# Side-chain substitutions at a nanobody–RecX interface

A tryptophan projects from a helix near the N-terminus of the regulatory protein RecX from *Gallaecimonas kandeliae*. With a neighbouring leucine and tyrosine, it forms a largely nonpolar patch bordered by charged residues, and this is the surface our nanobody addresses. All structures and binding changes here come from computational prediction, and none is measured.

Target sequence: MLAQGWLDHYRYAESAVRRLLHKGYGPLRIQAELGQKGIPGPVGKAALEEAAPDWLEQAQNAYNRRFRDAAIQDKNDWAKRARYLASRGFEPAQIRAVLAKADRP

Starting nanobody: QVQLQESGGGVVGPGGSLRLACAFSGRTPRVPTIAWFRQTPGEERDFVAAISKSGKGTSYGDFVEGRFTITRDNAKNTVNLQMNFLKPEDTADYYCAALVLGPRGELYIYWGQGTQVTVSS

Co-folded model of the target and the binder:
Amino acid sequence: MLAQGWLDHYRYAESAVRRLLHKGYGPLRIQAELGQKGIPGPVGKAALEEAAPDWLEQAQNAYNRRFRDAAIQDKNDWAKRARYLASRGFEPAQIRAVLAKADRP
Amino acid sequence: QVQLQESGGGVVGPGGSLRLACAFSGRTPRVPTIAWFRQTPGEERDFVAAISKSGKGTSYGDFVEGRFTITRDNAKNTVNLQMNFLKPEDTADYYCAALVLGPRGELYIYWGQGTQVTVSS
């Protein structure tokens, strides 16, 4: 790959990361989406490192958008909410932290 | 304000190994993403390898075919390119570059001076 083409991917990745964060995605989903668009892995990682998102805040915002202040009803509801956050690309530790907070007042 | 110094180039026979280093210095508060490129006379620069700031994201040009390994040593502010199983086709000037993204997505590229690698039969 010519240097200019690789550098163009780098610029594109920064813009794409901003858009995907705005859509409420977590780190796993963003890296996967960039990979599907042909963005080299280190380019995507570099763009995420530059954006420096607060992943816990990102996960909390995604949770609030979907569930708001609705109390977790039972273990099945807990698992459903965990699966939703996983589908958005958040990591298990991030999901557990968000759900632990929501499970307590 | 970013300065890069390549070293480690030289002459080797086919199948030989070389280790290139890129020493980074300057007034930037963050250790940047570093990439290596190479250029033969009369041709445009080709992408060789890149490594993210954390060192966890690496990428290689297709021609590398698993023969090169990029690593970084943050304690020494260096990035290394280990080149094994070198071929005559790898003969080129090798440049490291620091890639710094601005707050509006501007890409600032700081180039080193280059180091020559020659693989001769």

Numbering is sequential along each chain, without an antibody scheme. Initially, the nanobody's Ala35, Phe47, Ala50 and Leu99 surround RecX Trp6, while CDR3 covers RecX Leu7 and Tyr10. Each round alters the nanobody and compares it with the baseline, the best design so far.

## 1. Positions 53 and 107

With arginine in place of Lys53 and alanine in place of Leu107, binding is presumably reduced. Lys53, in CDR2, forms a salt bridge with RecX Glu50, and Leu107, in CDR3, rests against RecX Tyr10 and Arg11. The variant cannot be placed reliably. Arginine keeps the charge, so lost leucine packing is a plausible cause, although neither substitution is tested alone.

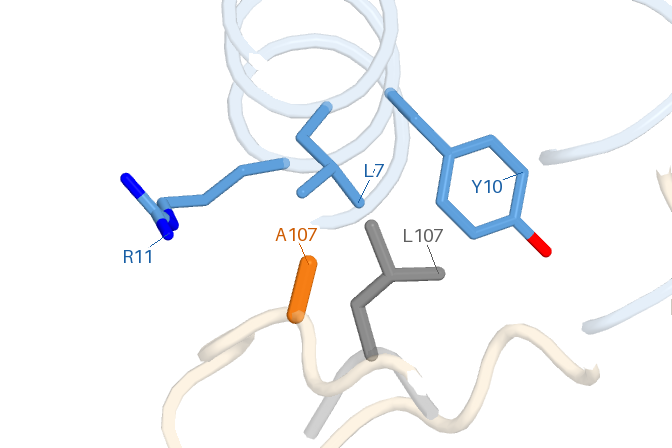
Alanine in place of Leu107 near RecX Leu7, Tyr10 and Arg11, with the old side chain gray, the new one orange and target residues blue. Dashes in these pictures mark polar contacts in a single prediction; the description keeps to bonds found in a majority of the models.

## 2. Positions 103 and 105

A variant with alanine in place of Pro103 and tryptophan in place of Gly105 is predicted to bind about as strongly as the baseline, which stays. Position 103 makes no lasting contact either way. Gly105 only grazes RecX Glu14 and Arg18; the indole lies against that arginine, apparently to little benefit.

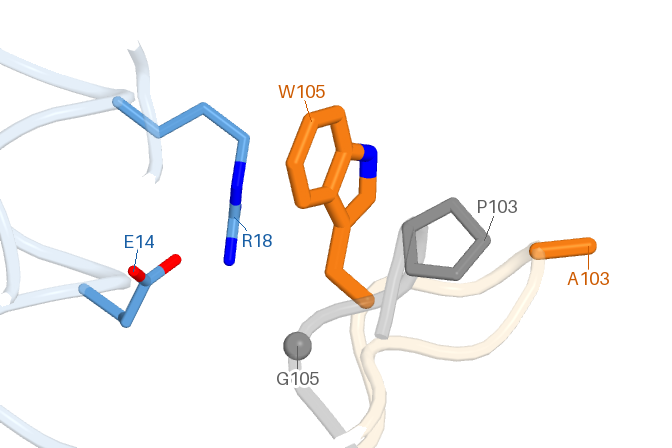
Tryptophan in place of Gly105 and alanine in place of Pro103, with RecX Glu14 and Arg18.

## 3. Positions 33 and 57

Following the introduction of glycine in place of Thr33 and valine in place of Gly57, the modelled complex is less stable. Thr33, in CDR1, brushes RecX Tyr10 and Ala46, and Gly57, in CDR2, brushes RecX Pro42 and Lys45. No dependable arrangement emerges for the variant. Such light contacts explain little, but adding or removing glycine may disturb loop shape.

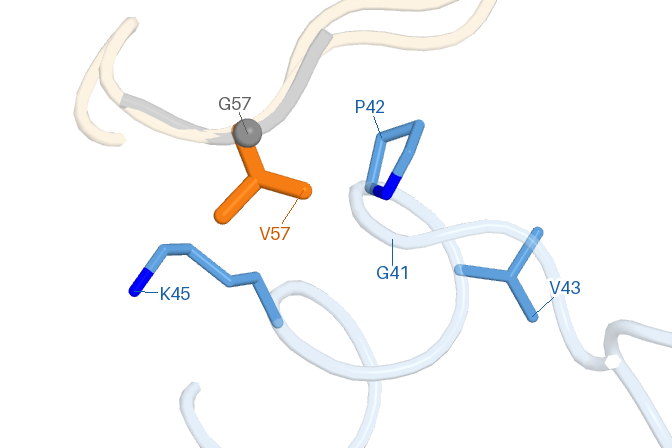
Valine in place of Gly57, superimposed on the earlier pose, near RecX Gly41, Pro42, Val43 and Lys45.

## 4. Positions 33 and 105

Proline in place of Thr33, with aspartate in place of Gly105, likely favors complex formation. Asp105 forms a salt bridge with RecX Arg18, packs against and hydrogen-bonds to RecX Ser15, and makes a backbone hydrogen bond to RecX Arg11. A carboxylate seems to suit this polar, basic edge. Pro33 only skims RecX Tyr10 but may stiffen CDR1, and framework Phe37 gains contact with RecX Trp6. Both substitutions enter the baseline.

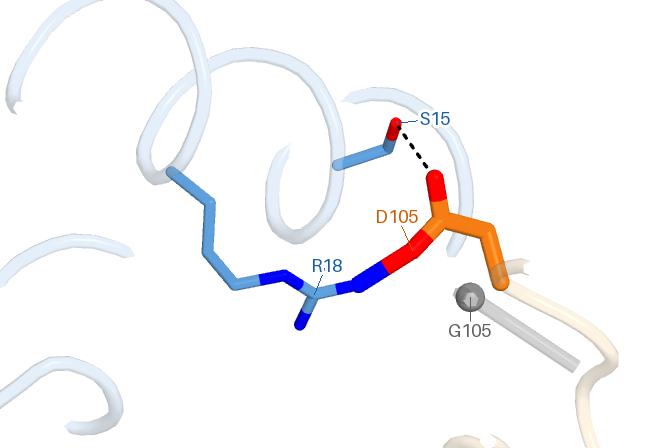
Aspartate in place of Gly105 beside RecX Ser15 and Arg18, with the old binder superimposed on the new pose.

## 5. Positions 52 and 107

With lysine in place of Ser52 and isoleucine in place of Leu107, predicted binding is far weaker. In the baseline, Ser52 lies just within reach of RecX Glu50, and Leu107 spans RecX Leu7, Tyr10 and Arg11. The variant's position is uncertain. Lysine may lack room despite the nearby acid, or isoleucine may fit the leucine site poorly.

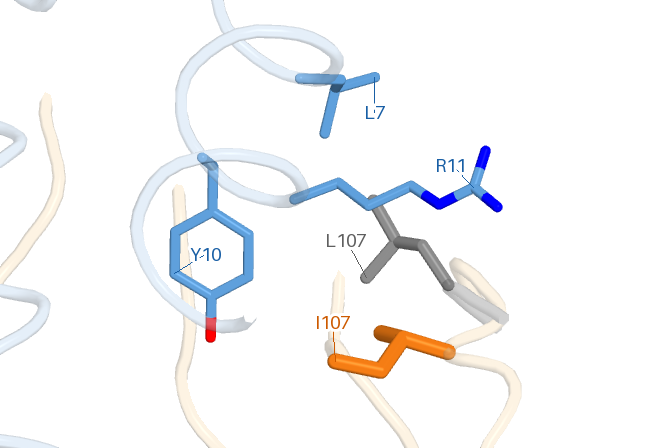
Isoleucine in place of Leu107, superimposed on the earlier pose, with RecX Leu7, Tyr10 and Arg11.

## 6. Positions 56 and 99

With histidine in place of Lys56 and isoleucine in place of Leu99, binding is presumably much reduced. Position 56 stays marginal to RecX Glu49, and Ile99 still meets RecX Trp6 and Tyr10. Hydrogen bonds appear to RecX Met1, Pro42 and Lys45, but Ala35, Leu101 and Asp105 lose links to RecX Trp6, Glu14 and Arg11, respectively. Isoleucine's branching near the backbone may shift how the nanobody sits.

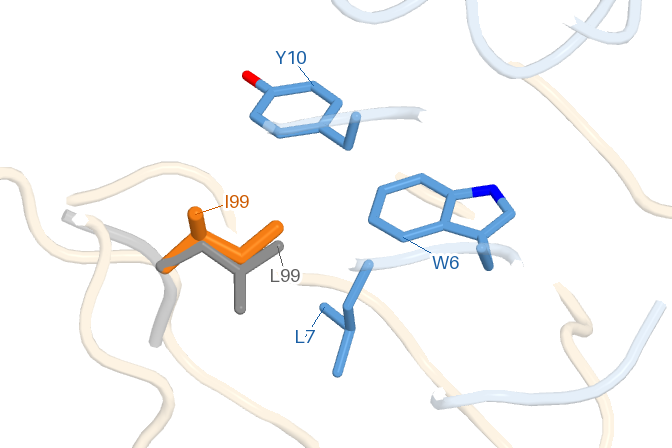
Isoleucine in place of Leu99, with RecX Trp6, Leu7 and Tyr10.

## 7. Positions 35, 53 and 99

A variant with arginine in place of Ala35, asparagine in place of Lys53 and isoleucine in place of Leu99 is predicted to bind far more weakly. It yields no trustworthy complex. Ala35, in CDR1, and Leu99 both touch RecX Trp6, where a long, charged arginine may be hard to bury. Lys53's packing against RecX Glu50 could also suffer.

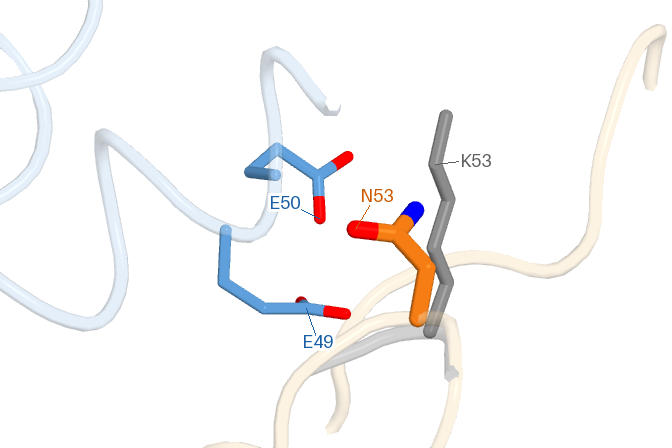
Asparagine in place of Lys53, superimposed on the earlier pose, near RecX Glu49 and Glu50.

## 8. Positions 53, 59 and 109

With aspartate in place of Lys53, phenylalanine in place of Ser59 and methionine in place of Ile109, the modelled complex is much less stable. The original residues lie against RecX Glu50, Pro42 and Leu7, respectively; their replacements cannot be located with confidence. Aspartate may be repelled by the target's glutamates, and phenylalanine may crowd its proline.

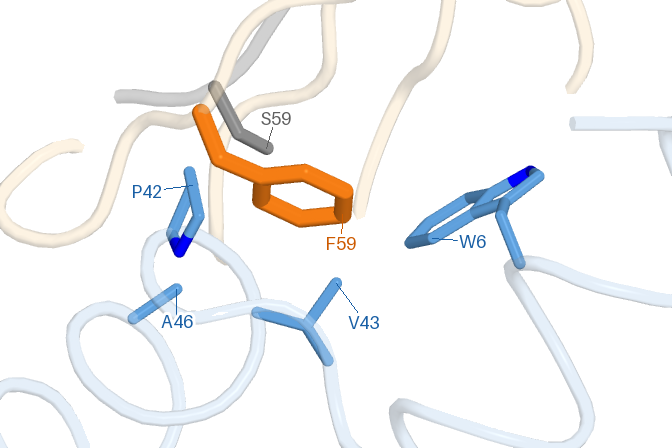
Phenylalanine in place of Ser59, with RecX Trp6, Pro42, Val43 and Ala46.

## 9. Positions 50, 53 and 109

Tryptophan in place of Ala50, histidine in place of Lys53 and valine in place of Ile109 together likely favor complex formation. Ala50, in CDR2, reaches only RecX Trp6. The indole also contacts RecX Tyr10, Ala46, Glu49 and Glu50 and hydrogen-bonds to the tyrosine, suggesting that it fills space between the helices.

His53 adds hydrogen bonds to RecX Glu50, which also gains a salt bridge from the nanobody's Arg30. Val109 keeps contact with RecX Leu7, joined by framework Trp111, while Ala35 leaves RecX Trp6. All three substitutions are carried forward.

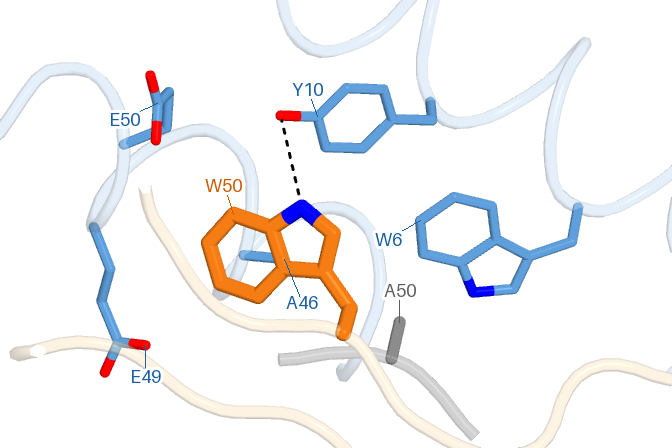
Tryptophan in place of Ala50, with RecX Trp6, Tyr10, Ala46, Glu49 and Glu50.

## 10. Positions 53 and 101

With lysine in place of His53 and tyrosine in place of Leu101, predicted binding is weaker. Lys53 forms a salt bridge with RecX Glu50, but Arg30 loses its own. Tyr101 keeps leucine's contact with RecX Glu14, yet Asp105 loses its hydrogen bonds to RecX Arg11 and Ser15, perhaps because the ring displaces CDR3. New bonds from CDR2 to RecX Pro42 and Lys45 apparently do not compensate.

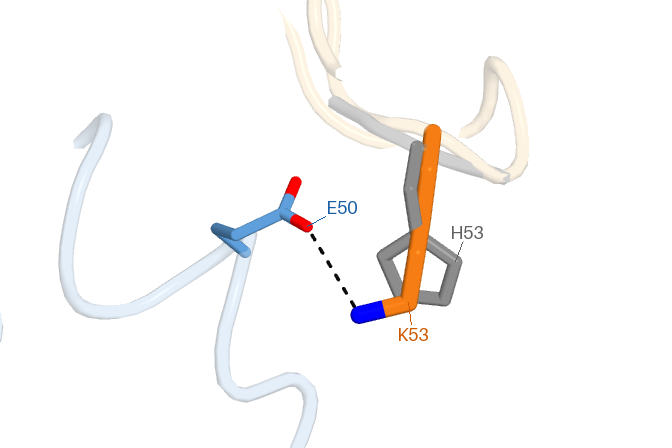
Lysine in place of His53, beside RecX Glu50.

## 11. Positions 52, 101 and 105

With leucine in place of Ser52, isoleucine in place of Leu101 and glycine in place of Asp105, binding is presumably much reduced. Ile101 still meets RecX Glu14, but glycine gives up the aspartate's salt bridge and hydrogen bonds, probably a substantial cost. Leu52 gains packing against RecX Glu49, while Trp50 and His53 each lose an interaction with RecX Glu50, hinting at crowding.

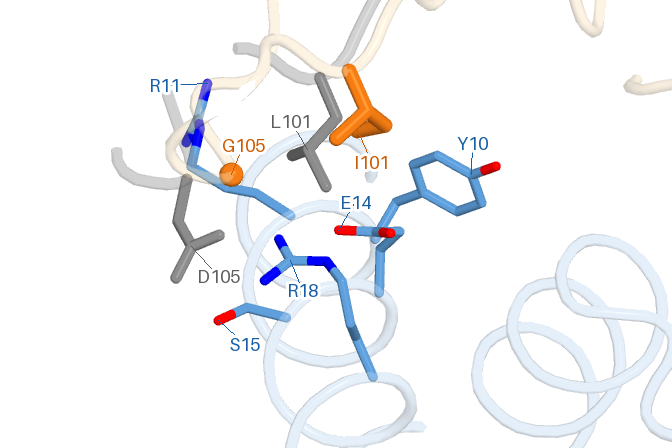
Glycine in place of Asp105 and isoleucine in place of Leu101, with RecX Tyr10, Arg11, Glu14, Ser15 and Arg18.

## 12. Positions 30 and 53

A variant with lysine in place of Arg30 and glycine in place of His53 is predicted to bind about as strongly as the baseline, which is retained. Lys30 preserves CDR1's salt bridge with RecX Glu50, and Gly53 keeps the backbone hydrogen bond to it. The histidine ring's additional contacts therefore seem dispensable in this setting.

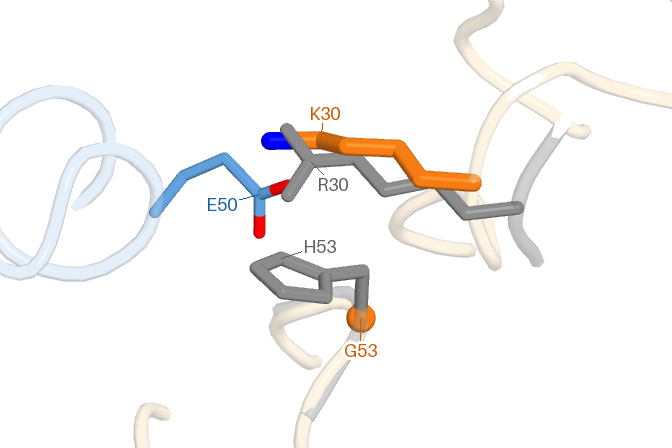
Glycine in place of His53 and lysine in place of Arg30, with RecX Glu50.

## 13. Positions 57 and 99

Following the introduction of proline in place of Gly57 and tyrosine in place of Leu99, the modelled complex is far less stable. No convincing binding geometry is found. Gly57 scarcely reaches RecX Glu49, so proline might act by constraining the backbone. Tyrosine may be the wrong shape for leucine's site against RecX Trp6 and Tyr10.

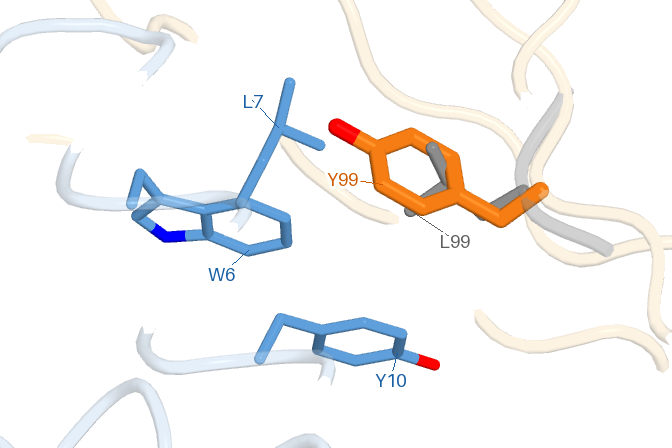
Tyrosine in place of Leu99, superimposed on the earlier pose, with RecX Trp6, Leu7 and Tyr10.

## 14. Positions 101 and 106

Methionine in place of Leu101, with lysine in place of Glu106, likely favors complex formation. Met101 keeps the contact with RecX Glu14 and also reaches RecX Arg11, although Leu107 loses RecX Tyr10. A flexible, unbranched chain may fit better along these long side chains. Position 106 has no persistent contact before or after, leaving its contribution unexplained. Both substitutions join the baseline.

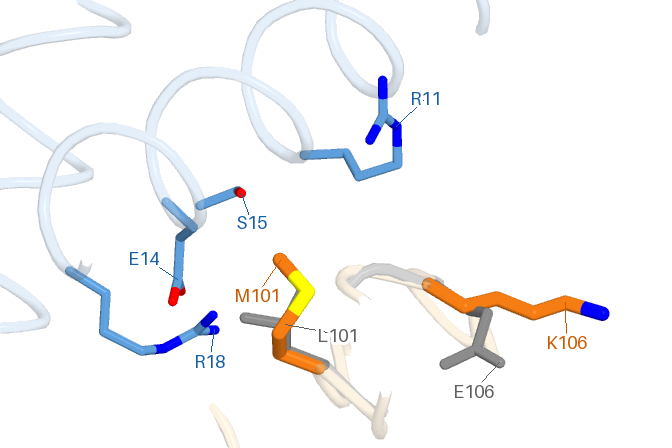
Methionine in place of Leu101 and lysine in place of Glu106, with RecX Arg11, Glu14, Ser15 and Arg18.

## 15. Positions 33, 52 and 57

With tyrosine in place of Pro33, tyrosine in place of Ser52 and phenylalanine in place of Gly57, predicted binding is far weaker. Baseline Pro33 rests on RecX Glu50, while Ser52 and Gly57 hover near RecX Glu49. The variant cannot be positioned reliably; three aromatic rings probably overfill this region.

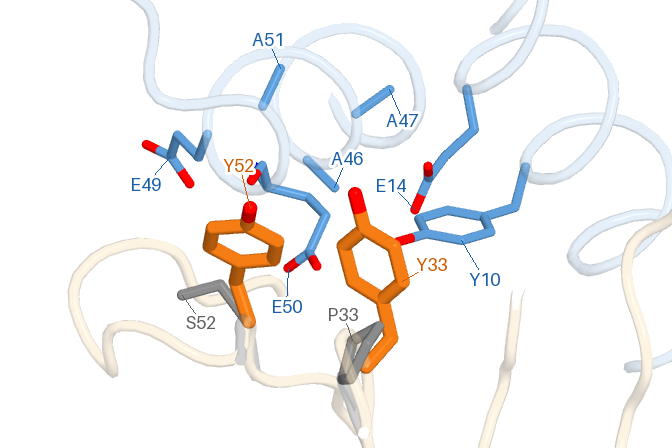
Tyrosines in place of Ser52 and Pro33, superimposed on the earlier pose, with RecX Tyr10, Glu14 and nearby residues including Glu49 and Glu50.

## 16. Positions 33 and 99

With arginine in place of Pro33 and glutamine in place of Leu99, binding is presumably much reduced. Again the variant's placement is uncertain. Arginine could pair with RecX Glu50 but may not fit where proline sits, and glutamine brings a polar amide to leucine's contact with RecX Trp6 and Tyr10.

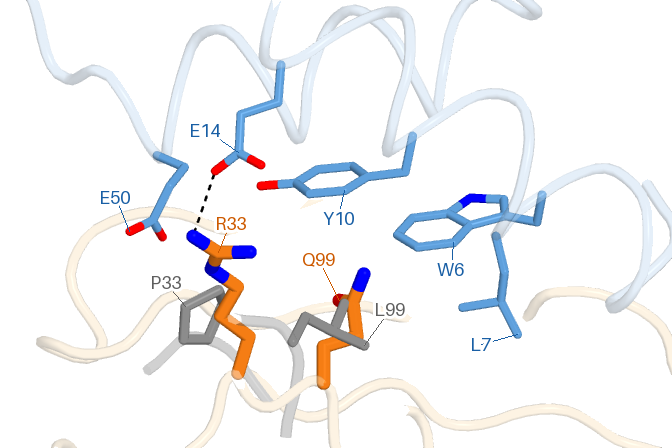
Glutamine in place of Leu99 and arginine in place of Pro33, with RecX Trp6, Leu7, Tyr10, Glu14 and Glu50.

## What the predictions favor

The best design comes from round 14 and carries Pro33, Trp50, His53, Met101, Asp105, Lys106 and Val109. Its interface is modelled with confidence, and it is predicted to bind far better than the starting nanobody.

Final nanobody: QVQLQESGGGVVGPGGSLRLACAFSGRTPRVPPIAWFRQTPGEERDFVAWISHSGKGTSYGDFVEGRFTITRDNAKNTVNLQMNFLKPEDTADYYCAALVMGPRDKLYVYWGQGTQVTVSS

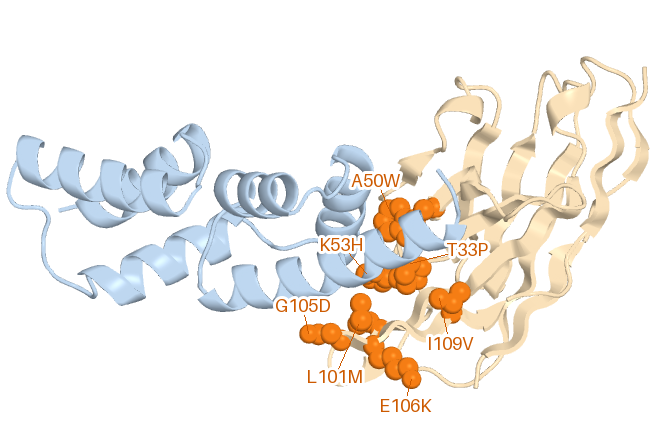
The final complex, with RecX pale blue, the nanobody pale orange and side chains that differ from the start as orange spheres.

Because substitutions come in groups, individual preferences remain inferences. The predictions favor nonpolar cover for RecX Trp6, Leu7 and Tyr10, supplied by the nanobody's Phe37, Phe47, Trp50, Leu99, Leu107, Val109 and Trp111. Framework backbone at positions 45 and 47 hydrogen-bonds to RecX Ala3 and Met1. At the edges, the favored pattern is aspartate at 105 facing RecX Ser15 and Arg18, flexible methionine at 101 along RecX Arg11 and Glu14, and, for RecX Glu50, a positive charge at 30, compact proline at 33 and a backbone hydrogen bond from 53.

The predictions discourage replacing Leu99 or Leu107, even with isoleucine, enlarging Ser52 or Gly57, placing a long or bulky side chain at 33, and bringing an acid close to RecX Glu50.